Designing a nanobody against a Halomonas phosphodiesterase

The target is RNA 2',3'-cyclic phosphodiesterase from Halomonas.

Target sequence: MRLFFALWPDPALRERLETLAIQAQHRCGGKRTATDKLHLTLAFLGEVPPHQVTPLVETTHQLTGPAGTWTLDRLGHFPRGGVVWAGSATAPESLAAFQKRLWSALAPLGFTPPRHAFRPHVTLVRKASRPVQADADDALPLVWPLGSASLVHSAVDGPGRRYVTLARTAPRGG

Starting nanobody, numbered sequentially along the chain: QVQLVESGGGLVQAEGSLRLSCLVSGDIKRVDSEGWYRQAPGKQREFVARIRRSGSTLYADSVRGRFTISKDNSKKTLYLQMGSLQPEDTAVYYCRLLGGKLYWGQGTQVTVSS

Folding the sequences together gives this model.
């Protein structure tokens, strides 16, 4: 199964990210991320053998999600793939600390973190045909209240993929 | 020039209903999303509901099940049907249109008395 860990926006935050994605598509072209697929990826696990799925679900239930807030203060791009994203230059300490705890919890199951630094971002558009023009960014900064993280299955669904939540981290204080 | 004009606000008793309207005028090539936002005294403007060109809707958790967004493209009018109103719904309600640029209406006051 193709699995990853993510944070999902609440409806108000999702609307603001959708606004950014629609504006980015108008300015830069490309394919906009569907509103129900807007997310922050915390860890990509790739193809996971079926026997490891239950241990991952149990591990997820024993984790507590990140605390605090993440401020998205900029648009950026990755030239390969024509990706336009919203994010920040660095992760806030609480999000970075959670990501370290996540990888530490996954290590006994044989998962290792990537070599590159964590660069938190939300993909808005792929295959953009024009560069990012960020001078009229009326929807930023955007504050993301951090909380529950999800273990997600990226399932094949016809020509595309459907995201199915398999587990969530334990709630803080209730 | 694109202009959004809200109407239908006013004073209503708790558990009452109101229907807000937003008339869209001017030359717009394409409308991607239309929505309602509100701002209560001393608070930041917050999302209420939006409807996309496809008809897909999204609601804030605080209004889901009580409010219904809809549009009539022939009349160029966006609606918000508000039911089971509570004092916490008291705010200035703003119409918003996204079509490459953001357009805002002037707002209409909704006051819910207990």
């Amino acid at each position: 199964m193709r699995l990853f860990f993510a944070l999902w926006p609440d409806p108000a935050l999702r609307e603001r990210l959708e606004t950014l994605a629609i504006q980015a598509q108008h300015r830069c072209g490309g394919k906009r991320t569907a509103t129900d697929k807007l997310h922050l990826t915390l860890a990509f696990l790739g193809e996971v053998p079926p026997h490891q799925v239950t241990p991952l679900v149990e591990t997820t239930h024993q984790l507590t999600g990140p605390a605090g807030t993440w401020t998205l203060d900029r648009l950026g791009h990755f030239p390969r793939g024509g990706v336009v994203w919203a994010g920040s230059a660095t992760a806030p300490e609480s999000l970075a600390a959670f990501q370290k705890r996540l990888w530490s919890a996954l290590a006994p199951l044989g998962f290792t973190p990537p070599r590159h630094a964590f660069r938190p971002h939300v993909t808005l558009v792929r295959k953009a045909s024009r560069p990012v023009q960020a001078d009229a960014d009326d929807a930023l900064p955007l504050v993301w209240p951090l909380g529950s993280a999800s273990l997600v299955h990226s399932a094949v669904d016809g020509p595309g993929r459907r995201y199915v939540t398999l587990a969530r981290t334990a709630p803080r204080g209730g | 020039q694109v202009q959004l004009v809200e109407s239908g606000g006013g004073l209503v008793q708790a558990e009452g209903s109101l229907r807000l309207s937003c008339l869209v005028s001017g030359d717009i090539k394409r409308v991607d999303s239309e929505g309602w936002y509100r701002q209560a005294p001393g608070k930041q403007r917050e999302f209420v509901a939006r409807i996309r060109r496809s008809g897909s809707t999204l609601y804030a958790d605080s209004v889901r099940g009580r409010f219904t967004i809809s549009k009539d493209n022939s009349k160029k009018t966006l609606y918000l049907q508000m039911g089971s109103l509570q004092p916490e719904d008291t705010a200035v309600y703003y119409c918003r249109l996204l079509g490459g640029k953001l357009y805002w209406g002037q707002g209409t006051q909704v006051t819910v008395s207990s």

Every structure and every effect on binding described here comes from computation, not from measurement.

What happens with Arg52→Tyr, in the nanobody's CDR2 loop? The modelled interface deteriorates. In the starting design, Arg52 lies against the target's Glu18 and forms a salt bridge with it, though it also sits near the like charge of target Arg32. Tyrosine replaces a flexible, charged side chain with a neutral ring, which may fit this spot poorly. The starting sequence remains the working design.

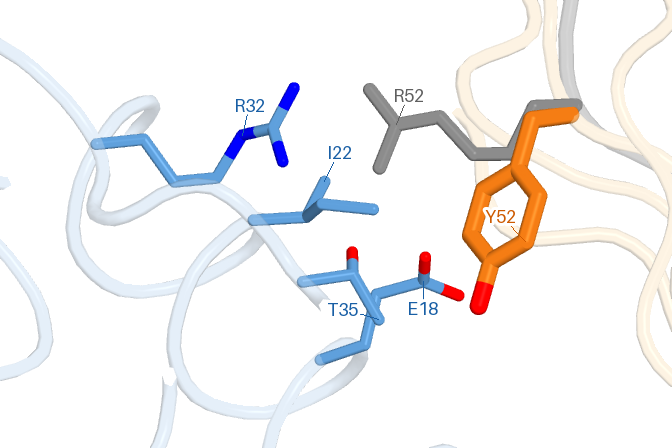
Arg52→Tyr overlaid on the earlier pose, with the old side chain gray, the new one orange, and target Glu18, Ile22, Arg32 and Thr35 blue. The close-ups each come from a single predicted structure, whose polar contacts are dashed; the text goes by what most predictions agree on, which may be fewer bonds.

How does Gly100→His fare in CDR3? Predicted binding is greatly reduced. Gly100 only grazes the target's Gln23 and His26, and the histidine variant cannot be placed reliably on the target. The ring may be awkward to accommodate or may alter the loop's shape, but the contacts do not settle the cause.

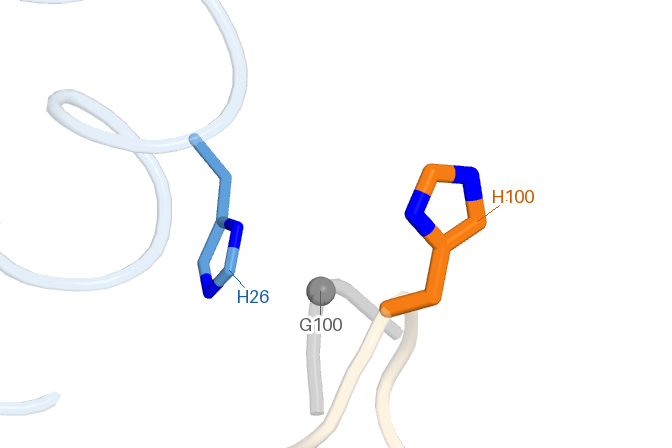
Gly100→His superimposed on the earlier pose, beside target His26.

What about Glu34→Met in CDR1 together with Leu58→Gly in CDR2? The pair is predicted to be severely damaging. Glu34 has no lasting contact with the target, whereas Leu58 rests on its Pro11 and Glu15. The variant has no dependable binding geometry. Losing leucine's nonpolar surface is a plausible cause, although this variant cannot separate the two substitutions.

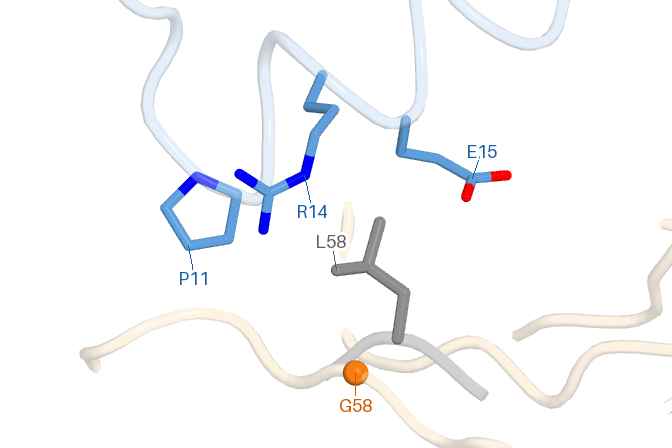
Leu58→Gly with target Pro11, Arg14 and Glu15.

What does Arg96→Ala do in CDR3? The modelled interface deteriorates sharply. Arg96 forms a salt bridge with target Glu15 and a hydrogen bond to Thr19, a turn further along the same helix. Alanine's methyl group can supply neither, and no convincing complex emerges. This suggests that the long, positive side chain is an important anchor.

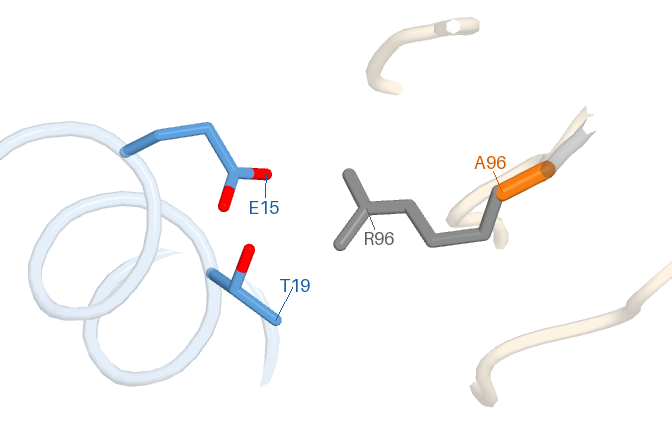
Arg96→Ala laid over the earlier pose, with target Glu15 and Thr19.

What if the charge at CDR2 position 52 is reversed, with Arg52→Glu? Predicted binding is much reduced. Glutamate could in principle pair with the target's Arg32, but it also puts a negative charge near target Glu18, the former salt-bridge partner. Repulsion there may outweigh any attraction, though the model offers no trustworthy arrangement in which to check.

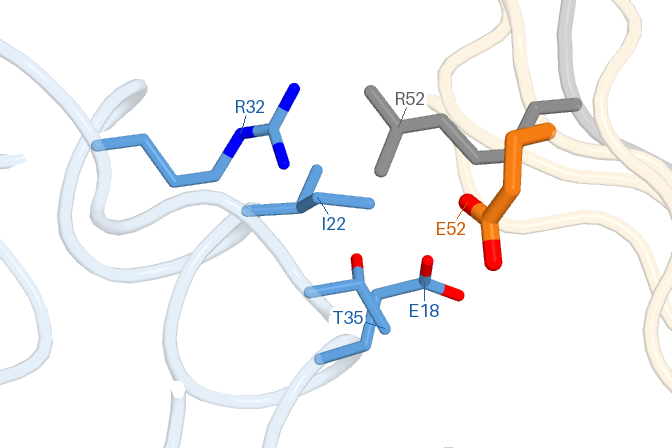
Arg52→Glu on the earlier pose, among target Glu18, Ile22, Arg32 and Thr35.

How does CDR2 respond to Leu58→Pro? This substitution is predicted to be highly damaging. The variant's position on the target becomes uncertain. Proline is nonpolar, but it lacks leucine's reach toward target Pro11 and Glu15. Its ring also restricts the backbone and removes an amide hydrogen, so local distortion may add to the lost packing.

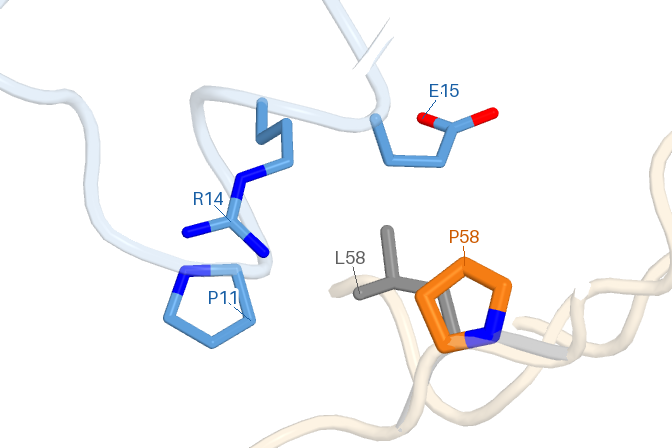
Leu58→Pro overlaid on the earlier pose, facing target Pro11, Arg14 and Glu15.

Where does Arg52→Met lead? The modelled interface deteriorates badly, leaving no well-defined complex. Methionine keeps much of arginine's length and flexibility and has no charge to repel target Arg32, but it cannot form the salt bridge to target Glu18. A long side chain here may be a liability when it brings no such pairing.

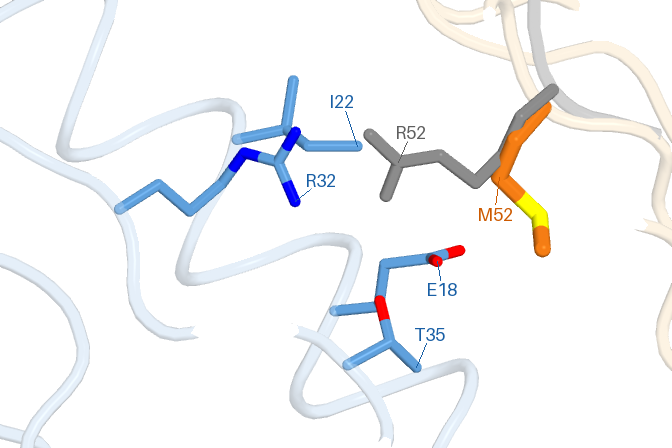
Arg52→Met set on the earlier pose, with target Glu18, Ile22, Arg32 and Thr35.

What comes of combining Arg52→Lys in CDR2 with Leu98→Met in CDR3? Predicted binding is steeply reduced. Lysine retains the positive charge that faced target Glu18, and methionine stays nonpolar where Leu98 lay against target Thr19, Ile22 and Gln23. Even so, the variant finds no reliable placement. Shape may matter as much as chemical class, but either substitution or both could be responsible.

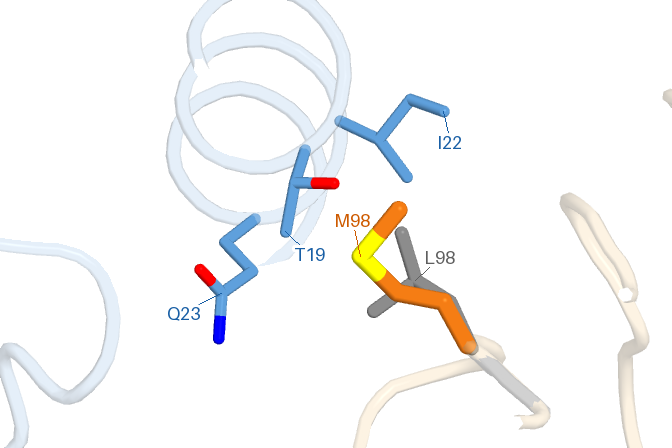
Leu98→Met superimposed on the earlier pose, near target Thr19, Ile22 and Gln23.

And Leu98→Lys on its own? It is predicted to be very damaging, and the starting sequence is still the working design. The patch under Leu98 includes the target's hydrophobic Ile22, which offers no partner for a charged amino group. Partly burying that charge would probably be costly, although the variant's own contacts cannot be read with confidence.

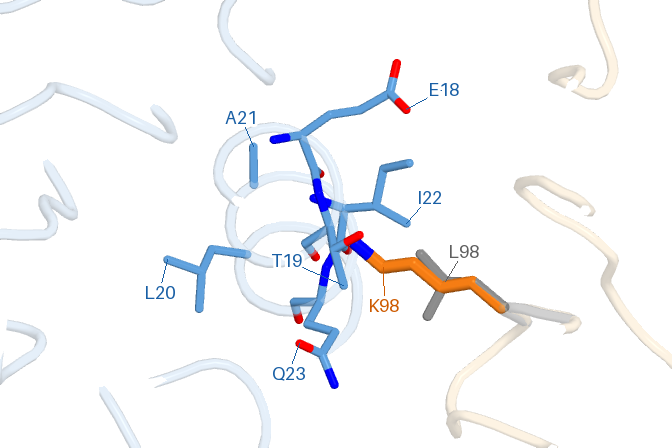
Leu98→Lys on the earlier pose, alongside the target stretch from Glu18 to Gln23.

What is the effect of Arg30→Asp in CDR1? The modelled interface improves greatly, and this variant becomes the working design. Arg30 has no persistent contact with the target, and Asp30 only brushes the target's His26, so direct contacts do not explain a gain this large. A short, negative side chain might suit the local electrostatics or help CDR1 adopt a useful shape.

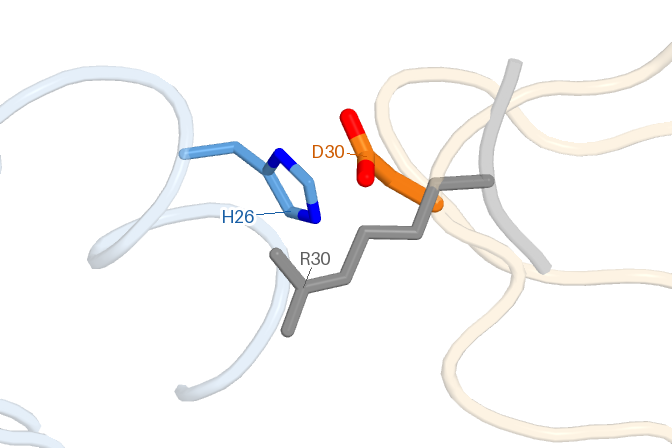
Arg30→Asp next to target His26.

With Asp30 in place, how does Leu98→Val perform? Predicted binding is improved, and Val98 joins the working design. Valine keeps the packing against target Thr19 and Ile22 while giving up Gln23. Elsewhere, the nanobody's Asp30 gains a backbone hydrogen bond with target His26, its Asp32 forms a salt bridge with target Arg32, and its Arg52 hydrogen-bonds to target Thr35. The smaller nonpolar side chain may let the neighbouring loops settle more closely onto the target.

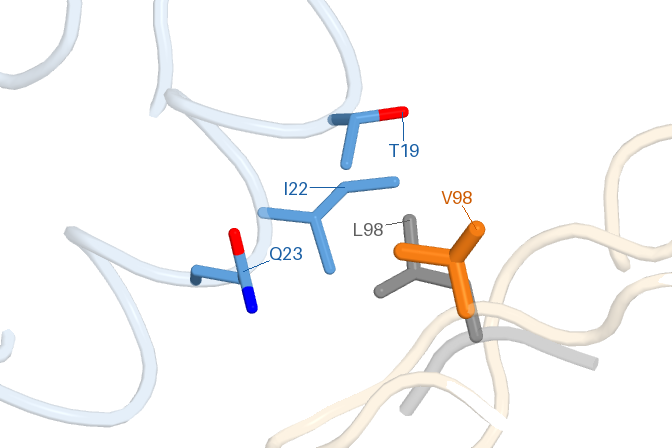
Leu98→Val with target Thr19, Ile22 and Gln23.

What does the same exchange do further along CDR3, as Leu102→Val? Here it is predicted to be severely damaging. In the working design, Leu102 leans on the target's Gln23, and with valine there is no dependable bound arrangement. Valine is a carbon shorter and may simply fail to reach, so leucine stays.

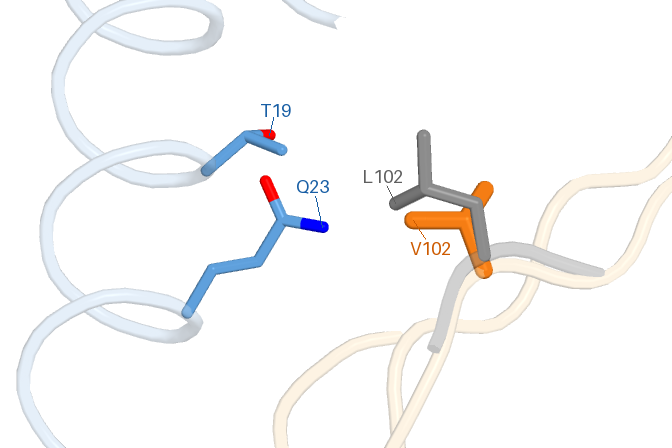
Leu102→Val laid over the earlier pose, with target Thr19 and Gln23.

What happens when Leu58→Gly is made alone? The modelled interface deteriorates sharply. Gly58 makes no stable contact where leucine covered target Pro11 and Glu15. The effects spread to the nanobody's framework: Tyr37 loses its hydrogen bond and packing with Glu15, and Phe47 comes off Pro11. The nanobody's Arg50 picks up packing and a salt bridge with Glu15, but that does not compensate. Leu58 appears to keep this whole patch seated, and it is retained.

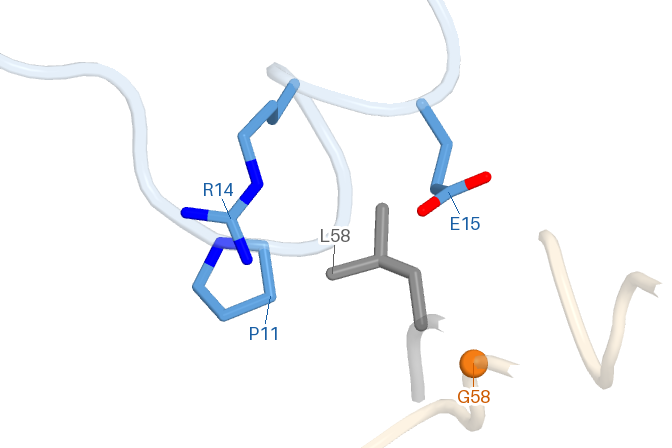
Leu58→Gly beside target Pro11, Arg14 and Glu15.

How do Arg52→Gly in CDR2 and Gly100→Lys in CDR3 behave together? The combination is predicted to be advantageous, and both enter the working design. Position 52 gives up its packing and salt bridge with target Glu18 and its hydrogen bond to target Thr35, but no longer holds a positive charge near target Arg32. The nanobody's Asp32 also loses its salt bridge to that arginine. Meanwhile, Lys100 lies against target His26 and makes a backbone hydrogen bond with it, where glycine made only glancing contact.

Arg52 is therefore dispensable in this setting, despite the earlier results. The new His26 contacts may outweigh its loss, or glycine may avoid costs that larger replacements incur. Neither substitution is tested alone, so the credit belongs to the pair.

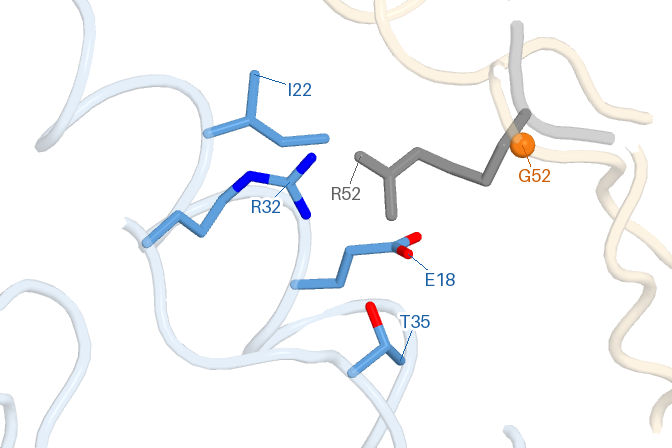
Arg52→Gly with target Glu18, Ile22, Arg32 and Thr35.

What about Leu102→Ile in CDR3? Predicted binding is essentially unchanged. Isoleucine rests on target Gln23 as leucine does, and the nanobody's Gly99 gains a backbone hydrogen bond with the same residue, without a clear net benefit. Isoleucine branches near the backbone as valine does, so its tolerance suggests that valine's problem is size. The working design keeps Leu102.

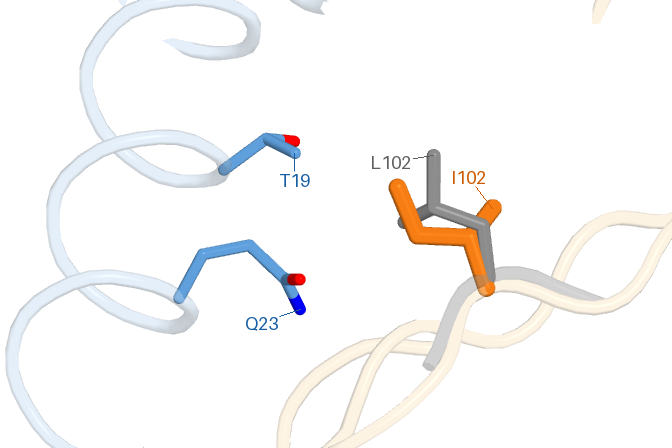
Leu102→Ile near target Thr19 and Gln23.

What follows from Asp32→Tyr in CDR1 with Lys100→Leu in CDR3? The modelled interface deteriorates severely, and neither is kept. The nanobody's Asp32 touches target Ile22 and hydrogen-bonds to target His26, which Lys100 also engages. With a bulky ring and a branched hydrocarbon in their places, the complex cannot be modelled reliably. Disruption around His26 is a reasonable guess, though the share of each substitution is unknown.

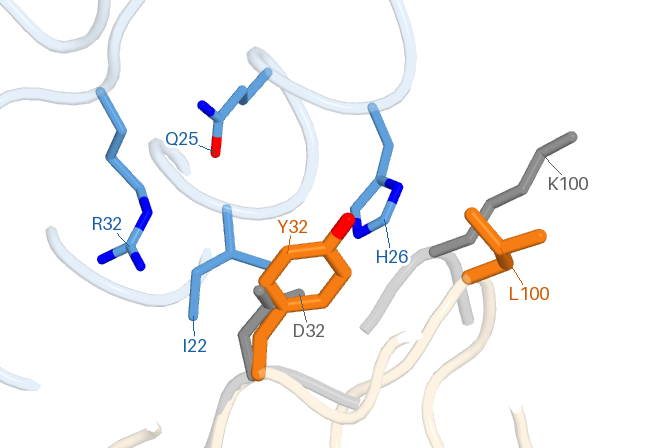
Asp32→Tyr and Lys100→Leu overlaid on the earlier pose, with target Ile22, Gln25, His26 and Arg32.

The best design overall carries Arg30→Asp, Arg52→Gly, Leu98→Val and Gly100→Lys. Its predicted binding is greatly improved over the start, and its interface is modelled with confidence.

Final sequence: QVQLVESGGGLVQAEGSLRLSCLVSGDIKDVDSEGWYRQAPGKQREFVARIGRSGSTLYADSVRGRFTISKDNSKKTLYLQMGSLQPEDTAVYYCRLVGKKLYWGQGTQVTVSS

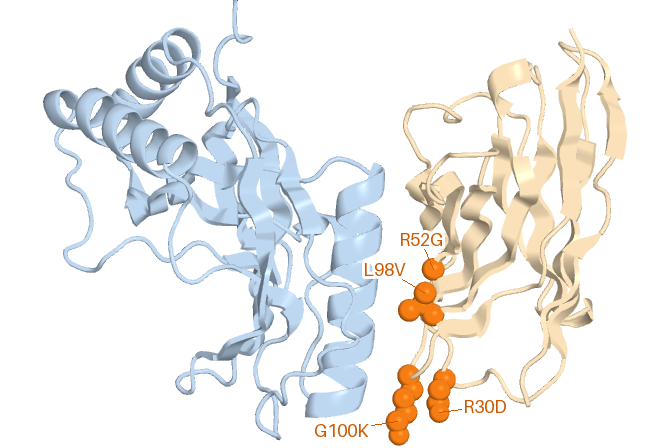
The whole final complex, with the target pale blue, the nanobody pale orange, and side chains that differ from the start as orange spheres.

The predictions favor a binder that follows the target's helical surface from Pro11 to His26. At one end, the nanobody's Phe47, Leu58 and Asp61 gather around target Pro11, with leucine preferred at 58. Target Glu15 takes a hydrogen bond from Tyr37 and a salt bridge from Arg96, while target Glu18 pairs with Arg50. Further along, the models prefer a compact valine at 98 against target Thr19 and Ile22, and leucine or isoleucine at 102 against target Gln23. Around target His26, they favor keeping the nanobody's Asp32, placing aspartate at 30, and combining lysine at 100 with glycine at 52.

The same predictions argue against glycine or proline at nanobody position 58, alanine at 96, lysine at 98, histidine at 100 and valine at 102. They also disfavor tyrosine, glutamate or methionine at 52, and exchanging Asp32 and Lys100 together for more hydrophobic residues.